# Shaping a minibinder against a Pseudoalteromonas DUF3019 protein

The target is a DUF3019 domain-containing protein from Pseudoalteromonas, and the sequence used may represent just one domain.

Target: MNKYKYILMLLPLTAFAEPSELPFTLQPDQCVALEQGQSCFIDIKVKWQTKTKGDYCLFVDEVKTQCWQATKIGLWENELEMKTDVAFSLKDSKHQMIYSGKVQYAWIYKKRKNKAVRWRMF

Starting design: GRVYELSEEAYNWIREVYRRMRRARSYERLYDEVMREFYRRFRDSEEADDIYEFLRYLFENYPPIRRRQ

This is the structural model for those sequences.
């Protein structure tokens, strides 16, 4: 005698197990130009978080760009025009570097088709 | 800096993708069209991985300055 045994459990997928956001995020982290030397423009989003409330400043290519007071999380958005890599750093009130990163400037090199070169002897 | 080295055919096609993105009203629809074209033209190419990575970059990270047209 066979029993009717029918148990199919779809385990509930608890997708909230996404890792914590990275402590320092540059999005995008690259800008790709169609040609070398061409200006490349992106809408950059910089997110940071620390374990300790404090005063922090974001530097873009060593230029103090924005500061936050009494906080442990920040967001900065802007347009970037790039022809080389752009460096980002977060420093605290004692000028210690807490985080660093860069947005990479990249470009596309178009291969030329090699033509067959025939050398003719005179 | 980083360099993406592409054949003339792939390069010209990517420039066309860029022009389509500037005119597009829906990047999701355009992405589907572009990915089908990629599979048809380049999936067996030695360049396929580089082209795919670049297409993902374009559609995930917005082409330079033109997204707000």

The 69-residue binder has a short strand followed by three helices. The strand pairs with the backbone of target Y105, W107, Y109 and K111. Helix 1 rests against target L34, I108 and K110, while helix 3 crosses target P28 and V32 and forms a salt bridge to target D43.

All structures and binding effects here are computed rather than measured, and may be mistaken. Each mutant carries substitutions in the binder and is compared with the incumbent, the best design so far.

## 1. Y11L

Under the Y11L substitution, interaction with the target is predicted to be disfavoured. Binder Y11, in helix 1, lies against target I108 and K110. The mutant cannot be placed reliably, but leucine probably lacks the ring's reach across both side chains. Tyrosine stays.

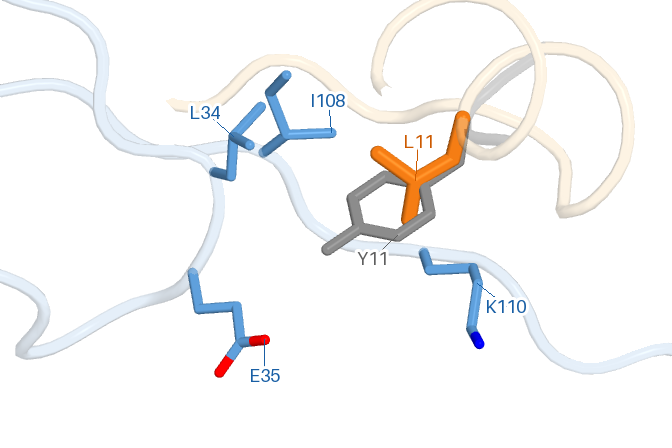
Y11L laid onto the earlier pose, with the old side chain gray, the new one orange, and target L34, E35, I108 and K110 blue. Throughout, dashed lines are the polar contacts of just the one model drawn; the discussion ignores those that don't recur across predictions.

## 2. G1S and R15L

Introducing G1S and R15L is expected to leave binding about the same. At the binder's N-terminus, serine keeps the backbone hydrogen bond to target D85 and adds contact with target Y105. In helix 1, leucine only grazes target L34, where arginine rests closely. The effects may be small or may cancel, and neither substitution is kept.

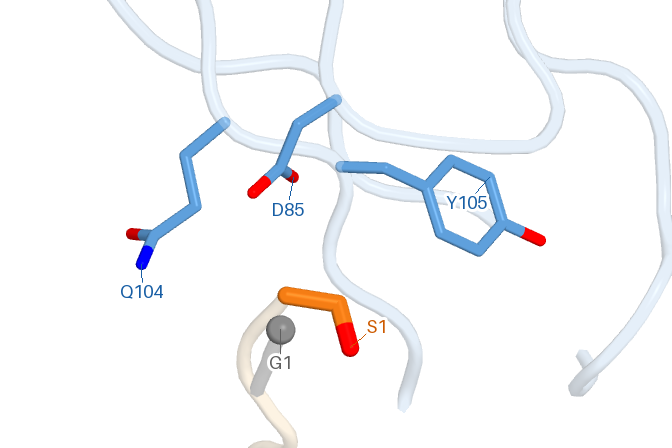
G1S beside target D85, Q104 and Y105.

## 3. L6G and R68L

For the L6G and R68L mutant, the modelled interface binds far worse. Binder L6 covers target I108 and pairs with the backbone of target Y109 and K111, whereas binder R68, in helix 3, has no lasting partner. No dependable pose emerges for the mutant. Glycine plausibly loosens the strand and uncovers target I108, though its effect is not isolated. The incumbent stands.

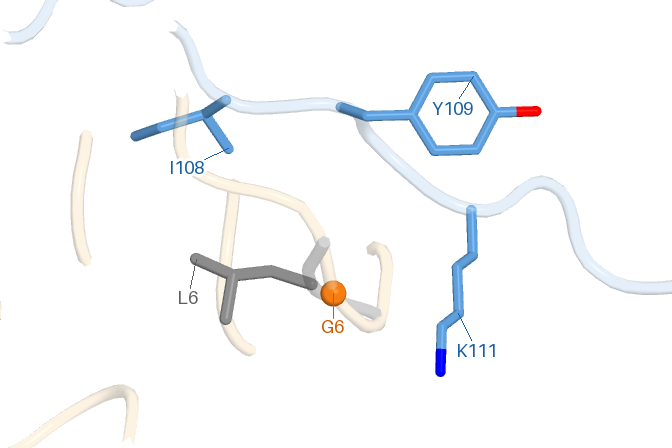
L6G laid onto the earlier pose, near target I108, Y109 and K111.

## 4. R23I and Y31R

With R23I and Y31R, interaction is predicted to be favoured. Position 23, in helix 1, has no stable target contact either way. In helix 2, arginine reaches target L13, which tyrosine does not. Binder F38 and A48 also meet target Y6, and binder D49 forms a salt bridge with target K5. Engaging the target's N-terminal segment may explain the gain, and both substitutions enter the incumbent.

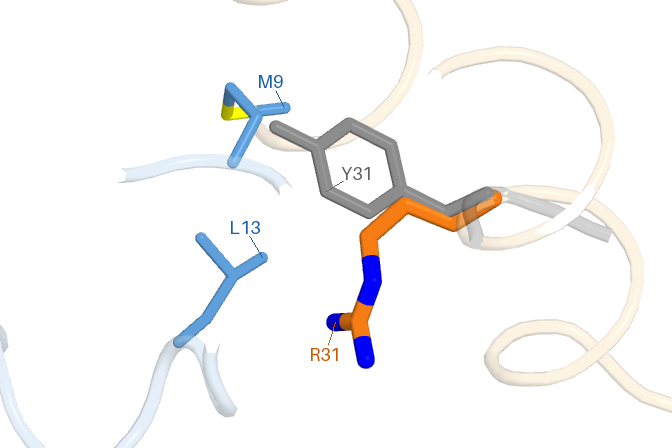
Y31R near target M9 and L13, with the old binder laid onto the new pose.

## 5. R2Q

Introducing R2Q lowers predicted binding. Glutamine preserves this strand position's backbone pairing and its contact with target Q104, trading contact with target A106 for a hydrogen bond to target Q30. Binder Y57 also slips from target P28 and V32. The new bond apparently fails to repay the lost packing, and arginine remains.

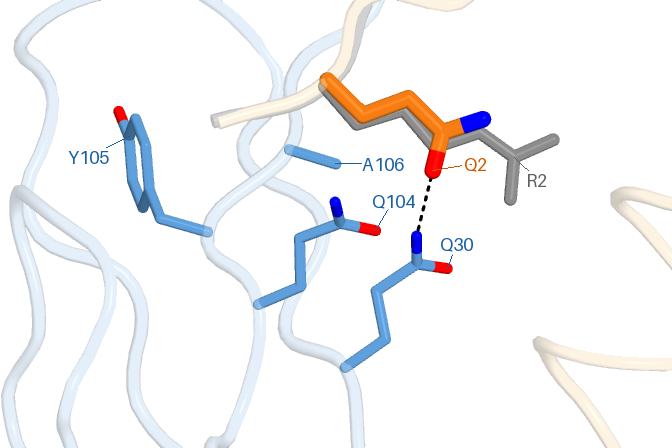
R2Q among target Q30, Q104, Y105 and A106.

## 6. F38Y

The F38Y mutant is computed to bind about as well as the incumbent. Phenylalanine in helix 2 touches target Y6, but tyrosine finds no regular partner. The links from binder A48 to target Y6 and binder D49 to target K5 also lapse, suggesting that this patch contributes little at this stage. Phenylalanine is retained.

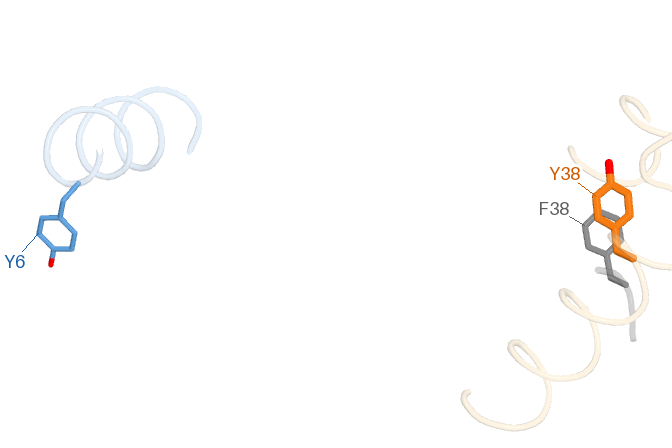
F38Y beside target Y6.

## 7. P64V

Under P64V, the predicted interaction is strongly favoured. Proline, late in helix 3, makes no sustained contact, while valine nestles among target F41, I42, D43 and E79. Binder Y57 gains a hydrogen bond to the backbone of target F41, and binder N61 meets target I42. Valine likely helps by covering nonpolar surface and restoring a backbone NH to the helix. This mutant becomes the incumbent.

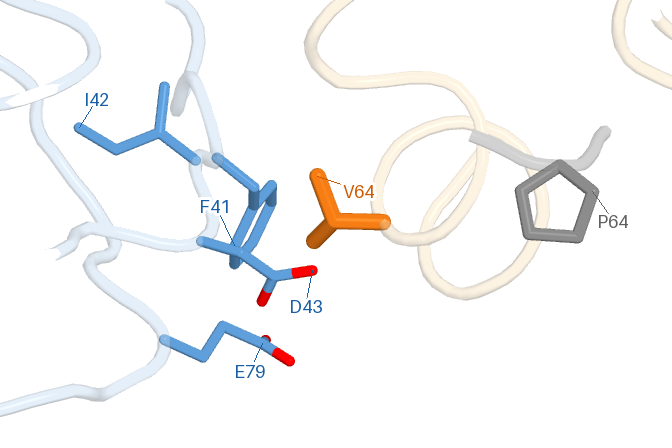
P64V with target F41, I42, D43 and E79, the old binder laid onto the new pose.

## 8. M35E

Introducing M35E is predicted to leave binding intact. Methionine in helix 2 touches target M9 and L10, and glutamate keeps only the latter. Its methylene groups may supply enough packing here, but the substitution is not adopted.

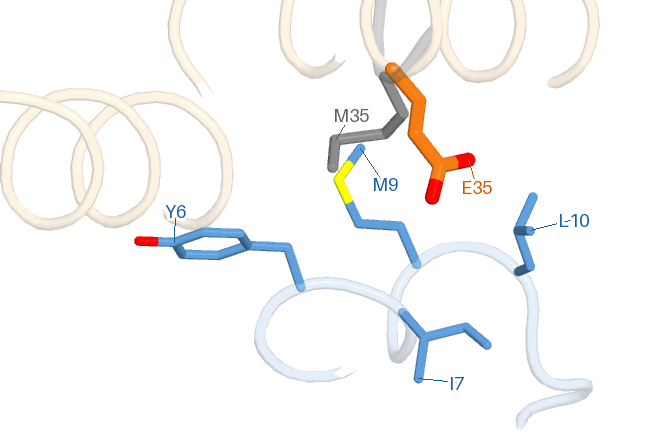
M35E near target Y6, I7, M9 and L10.

## 9. L6P

For the L6P mutant, the interface is expected to bind far worse. Proline still touches target I108, but the backbone hydrogen bonds to target Y109 and K111 disappear. Proline has no amide hydrogen and restricts backbone shape, so broken strand pairing is the likely cause. Leucine stays.

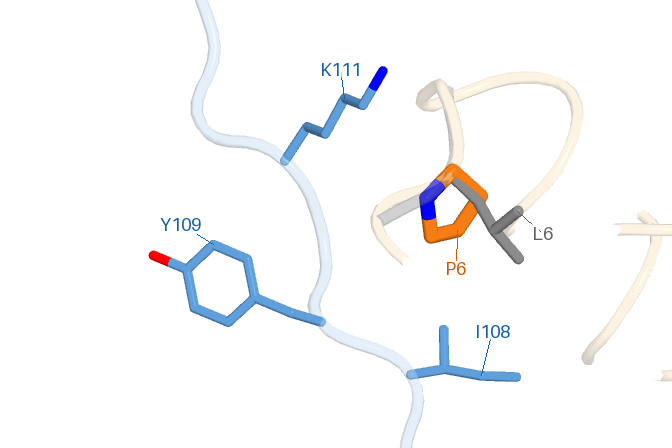
L6P against target I108, Y109 and K111.

## 10. Y27A and R67L

With Y27A and R67L, the modelled interaction is strongly disfavoured. Alanine in helix 2 gives up tyrosine's contact with target L13. In helix 3, arginine's salt bridges to target D43 and E79 vanish, and leucine lies against target L34 instead. Either loss could matter, and the pair is discarded.

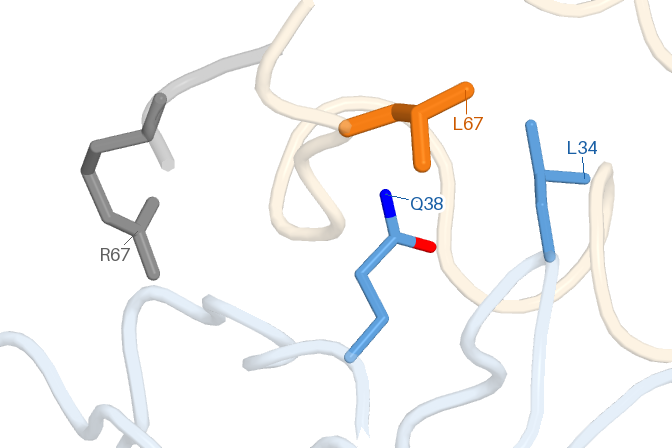
R67L near target L34 and Q38, with the old binder laid onto the new pose.

## 11. E8R

Introducing E8R leaves predicted binding essentially unchanged. Both side chains lean from helix 1 onto target K110, but only glutamate forms a salt bridge with target K113. Tolerance of a charge reversal suggests that this bridge is worth little. The incumbent is unchanged.

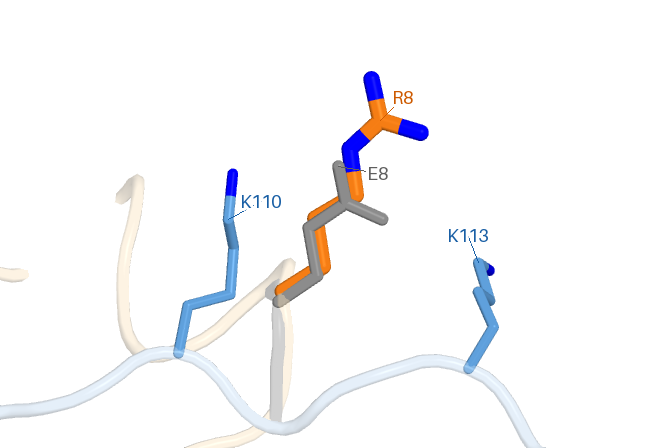
E8R beside target K110 and K113.

## 12. R15N and N61F

For the R15N and N61F mutant, computed binding is far worse. In helix 1, the shorter asparagine loses arginine's hydrogen bond to the backbone of target L34 and scarcely reaches that residue. In helix 3, phenylalanine meets target P28, abandoning target I42 and a hydrogen bond to the backbone of target D43. Losing these polar anchors may explain the result, though their shares are unknown. Neither substitution is kept.

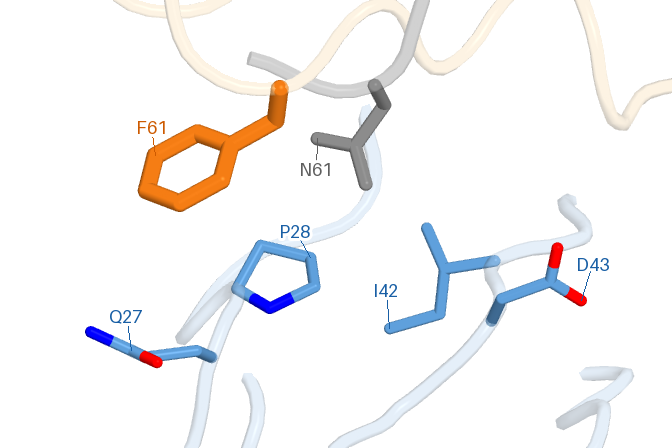
N61F among target Q27, P28, I42 and D43.

## 13. I14M and F54Y

Under I14M and F54Y, interaction is predicted to be largely unaffected. Methionine in helix 1 merely brushes target I108, as isoleucine does. Tyrosine in helix 3 keeps phenylalanine's contact with target V32 and adds target I108. These conservative changes seem to preserve the hydrophobic patch, and the incumbent stands.

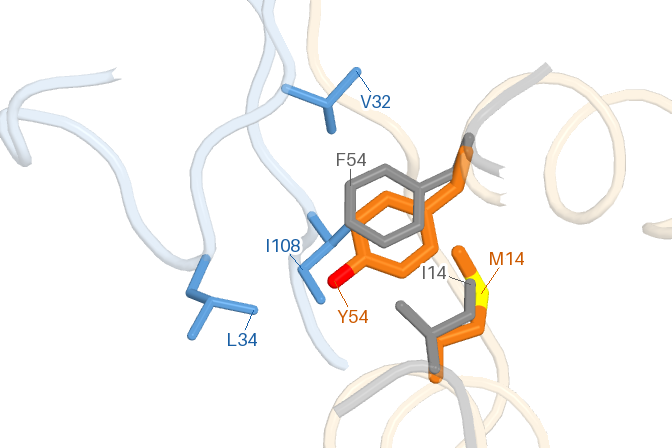
F54Y and I14M around target V32, L34 and I108.

## 14. V3P

Introducing V3P is expected to lower binding. Proline retains valine's contacts with target W107 and Y109, but binder Y4 loses its packing against target Q30, and binder Y57 its hydrogen bond to target F41. Proline may distort the strand enough to shift the binder's seating. Valine remains.

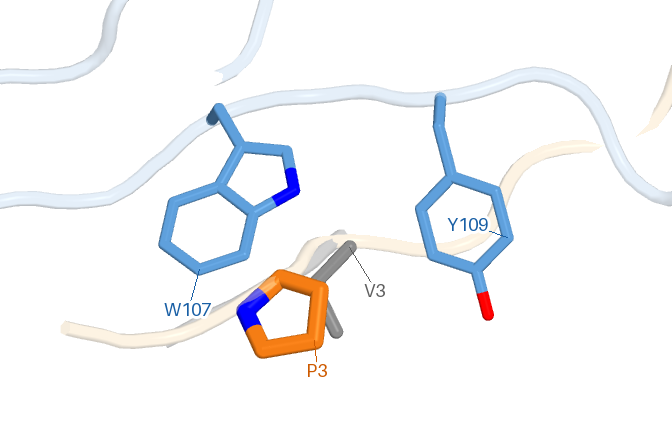
V3P against target W107 and Y109.

## 15. R56D

For the R56D mutant, the predicted interface binds far worse. Arginine in helix 3 only skims target M9, and aspartate has no persistent contact, so local contacts do not explain so large a loss. Binder Y11 and R15 lose packing against target Y109 and L34 respectively, perhaps because the reversed charge unsettles the helices. Arginine is retained.

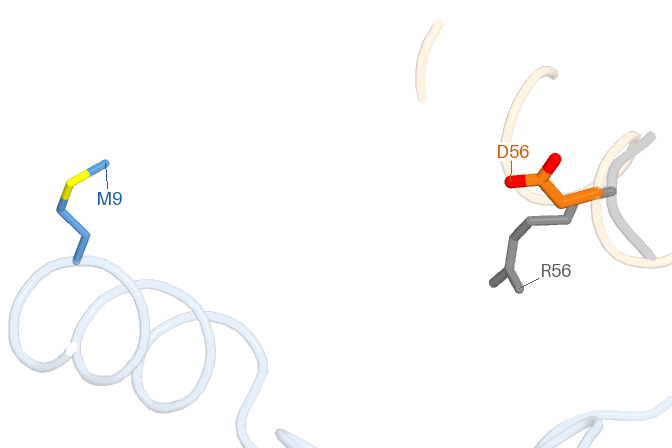
R56D near target M9.

## 16. E8L and A48L

With E8L and A48L, the computed interaction is disfavoured. Neither leucine holds the target: position 8 loses target K110 and K113, and position 48, in helix 3, loses target Y6. Since E8R sheds the same salt bridge without evident cost, lost contact with target K110 or added bulk at position 48 is a likelier cause. Both substitutions are dropped.

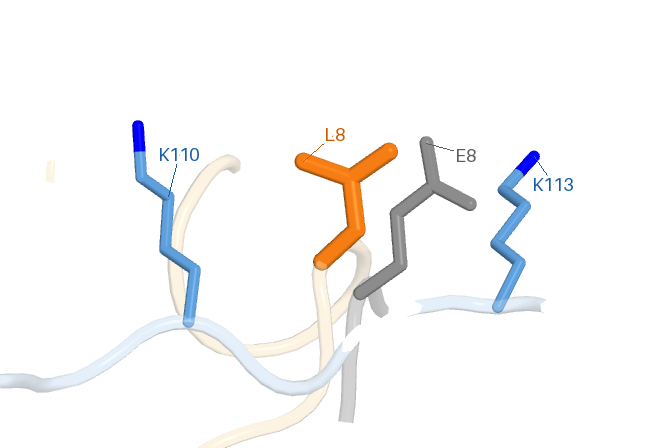
E8L beside target K110 and K113.

## 17. E60M

Introducing E60M raises predicted binding. Glutamate in helix 3 hydrogen-bonds to target Q27, whereas methionine settles against target F16 and P28. Binder R31 also gains contact with target M9 and L10, although binder Y4 and Y57 lose some packing. A flexible nonpolar chain appears to suit the two rings better than a carboxylate does, and E60M joins the incumbent.

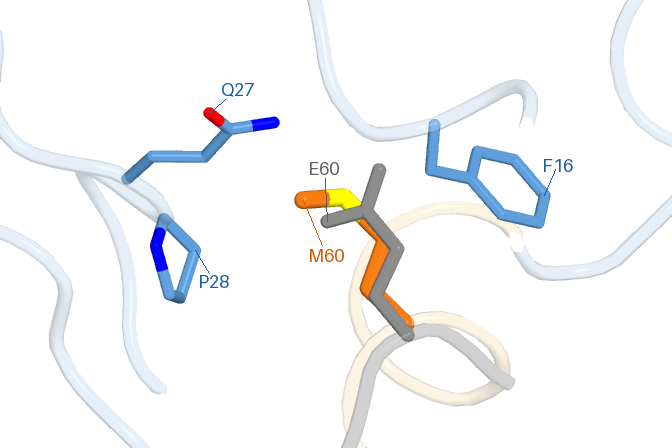
E60M with target F16, Q27 and P28.

## 18. G1L and L58A

For the G1L and L58A mutant, the modelled interface binds much as before. The N-terminal leucine keeps the backbone bond to target D85, adds one to target Q104, and touches target Y105 and W107. In helix 3, alanine nearly loses leucine's contact with target V32. Gain and loss may offset each other, and neither substitution is carried forward.

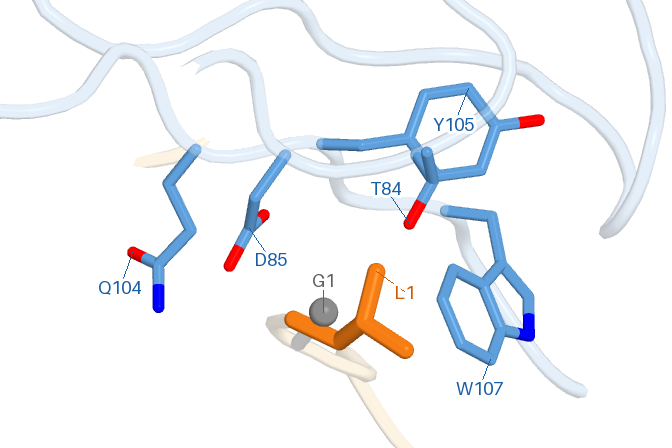
G1L among target T84, D85, Q104, Y105 and W107.

## The final design

The best design carries R23I, Y31R, E60M and P64V. Its interface is modelled with confidence, and it is predicted to bind far better than the starting design.

Final sequence: GRVYELSEEAYNWIREVYRRMRIARSYERLRDEVMREFYRRFRDSEEADDIYEFLRYLFMNYPVIRRRQ

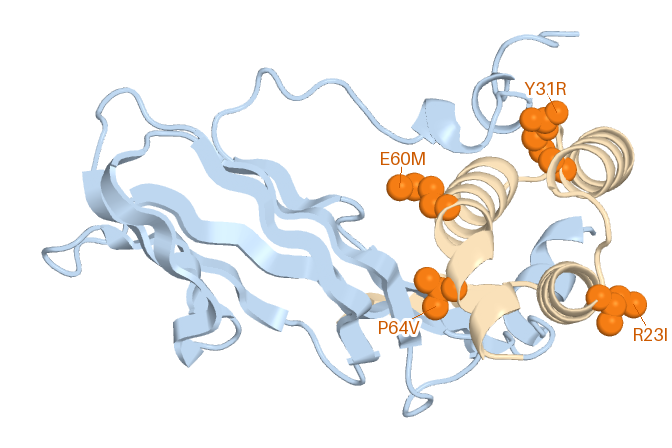
The final complex, with the target pale blue, the binder pale orange, and side chains that differ from the start as orange spheres.

## What this target wants

The predictions favour a regular strand at binder positions 2 to 6, paired with the target backbone from Y105 to K111. Arginine is preferred to glutamine at 2, with valine at 3 and leucine at 6. Beside the strand, tyrosine at 11 suits target I108 and K110 better than leucine does.

The clearest predicted gains come from nonpolar side chains on helix 3: valine at 64 against target F41 and I42, and methionine at 60 against target F16 and P28. Paired substitutions give less certain support to arginine at 67 facing target D43 and E79, hydrogen-bonding arginine at 15 and asparagine at 61, and tyrosine at 27 and arginine at 31 along the target's N-terminal segment.

The predictions argue against proline in the strand, aspartate in place of binder R56, and probably glycine at 6. Binder positions 1, 14, 35, 38, 54 and 58 tolerate the substitutions tried without net benefit, so an added contact need not mean stronger predicted binding.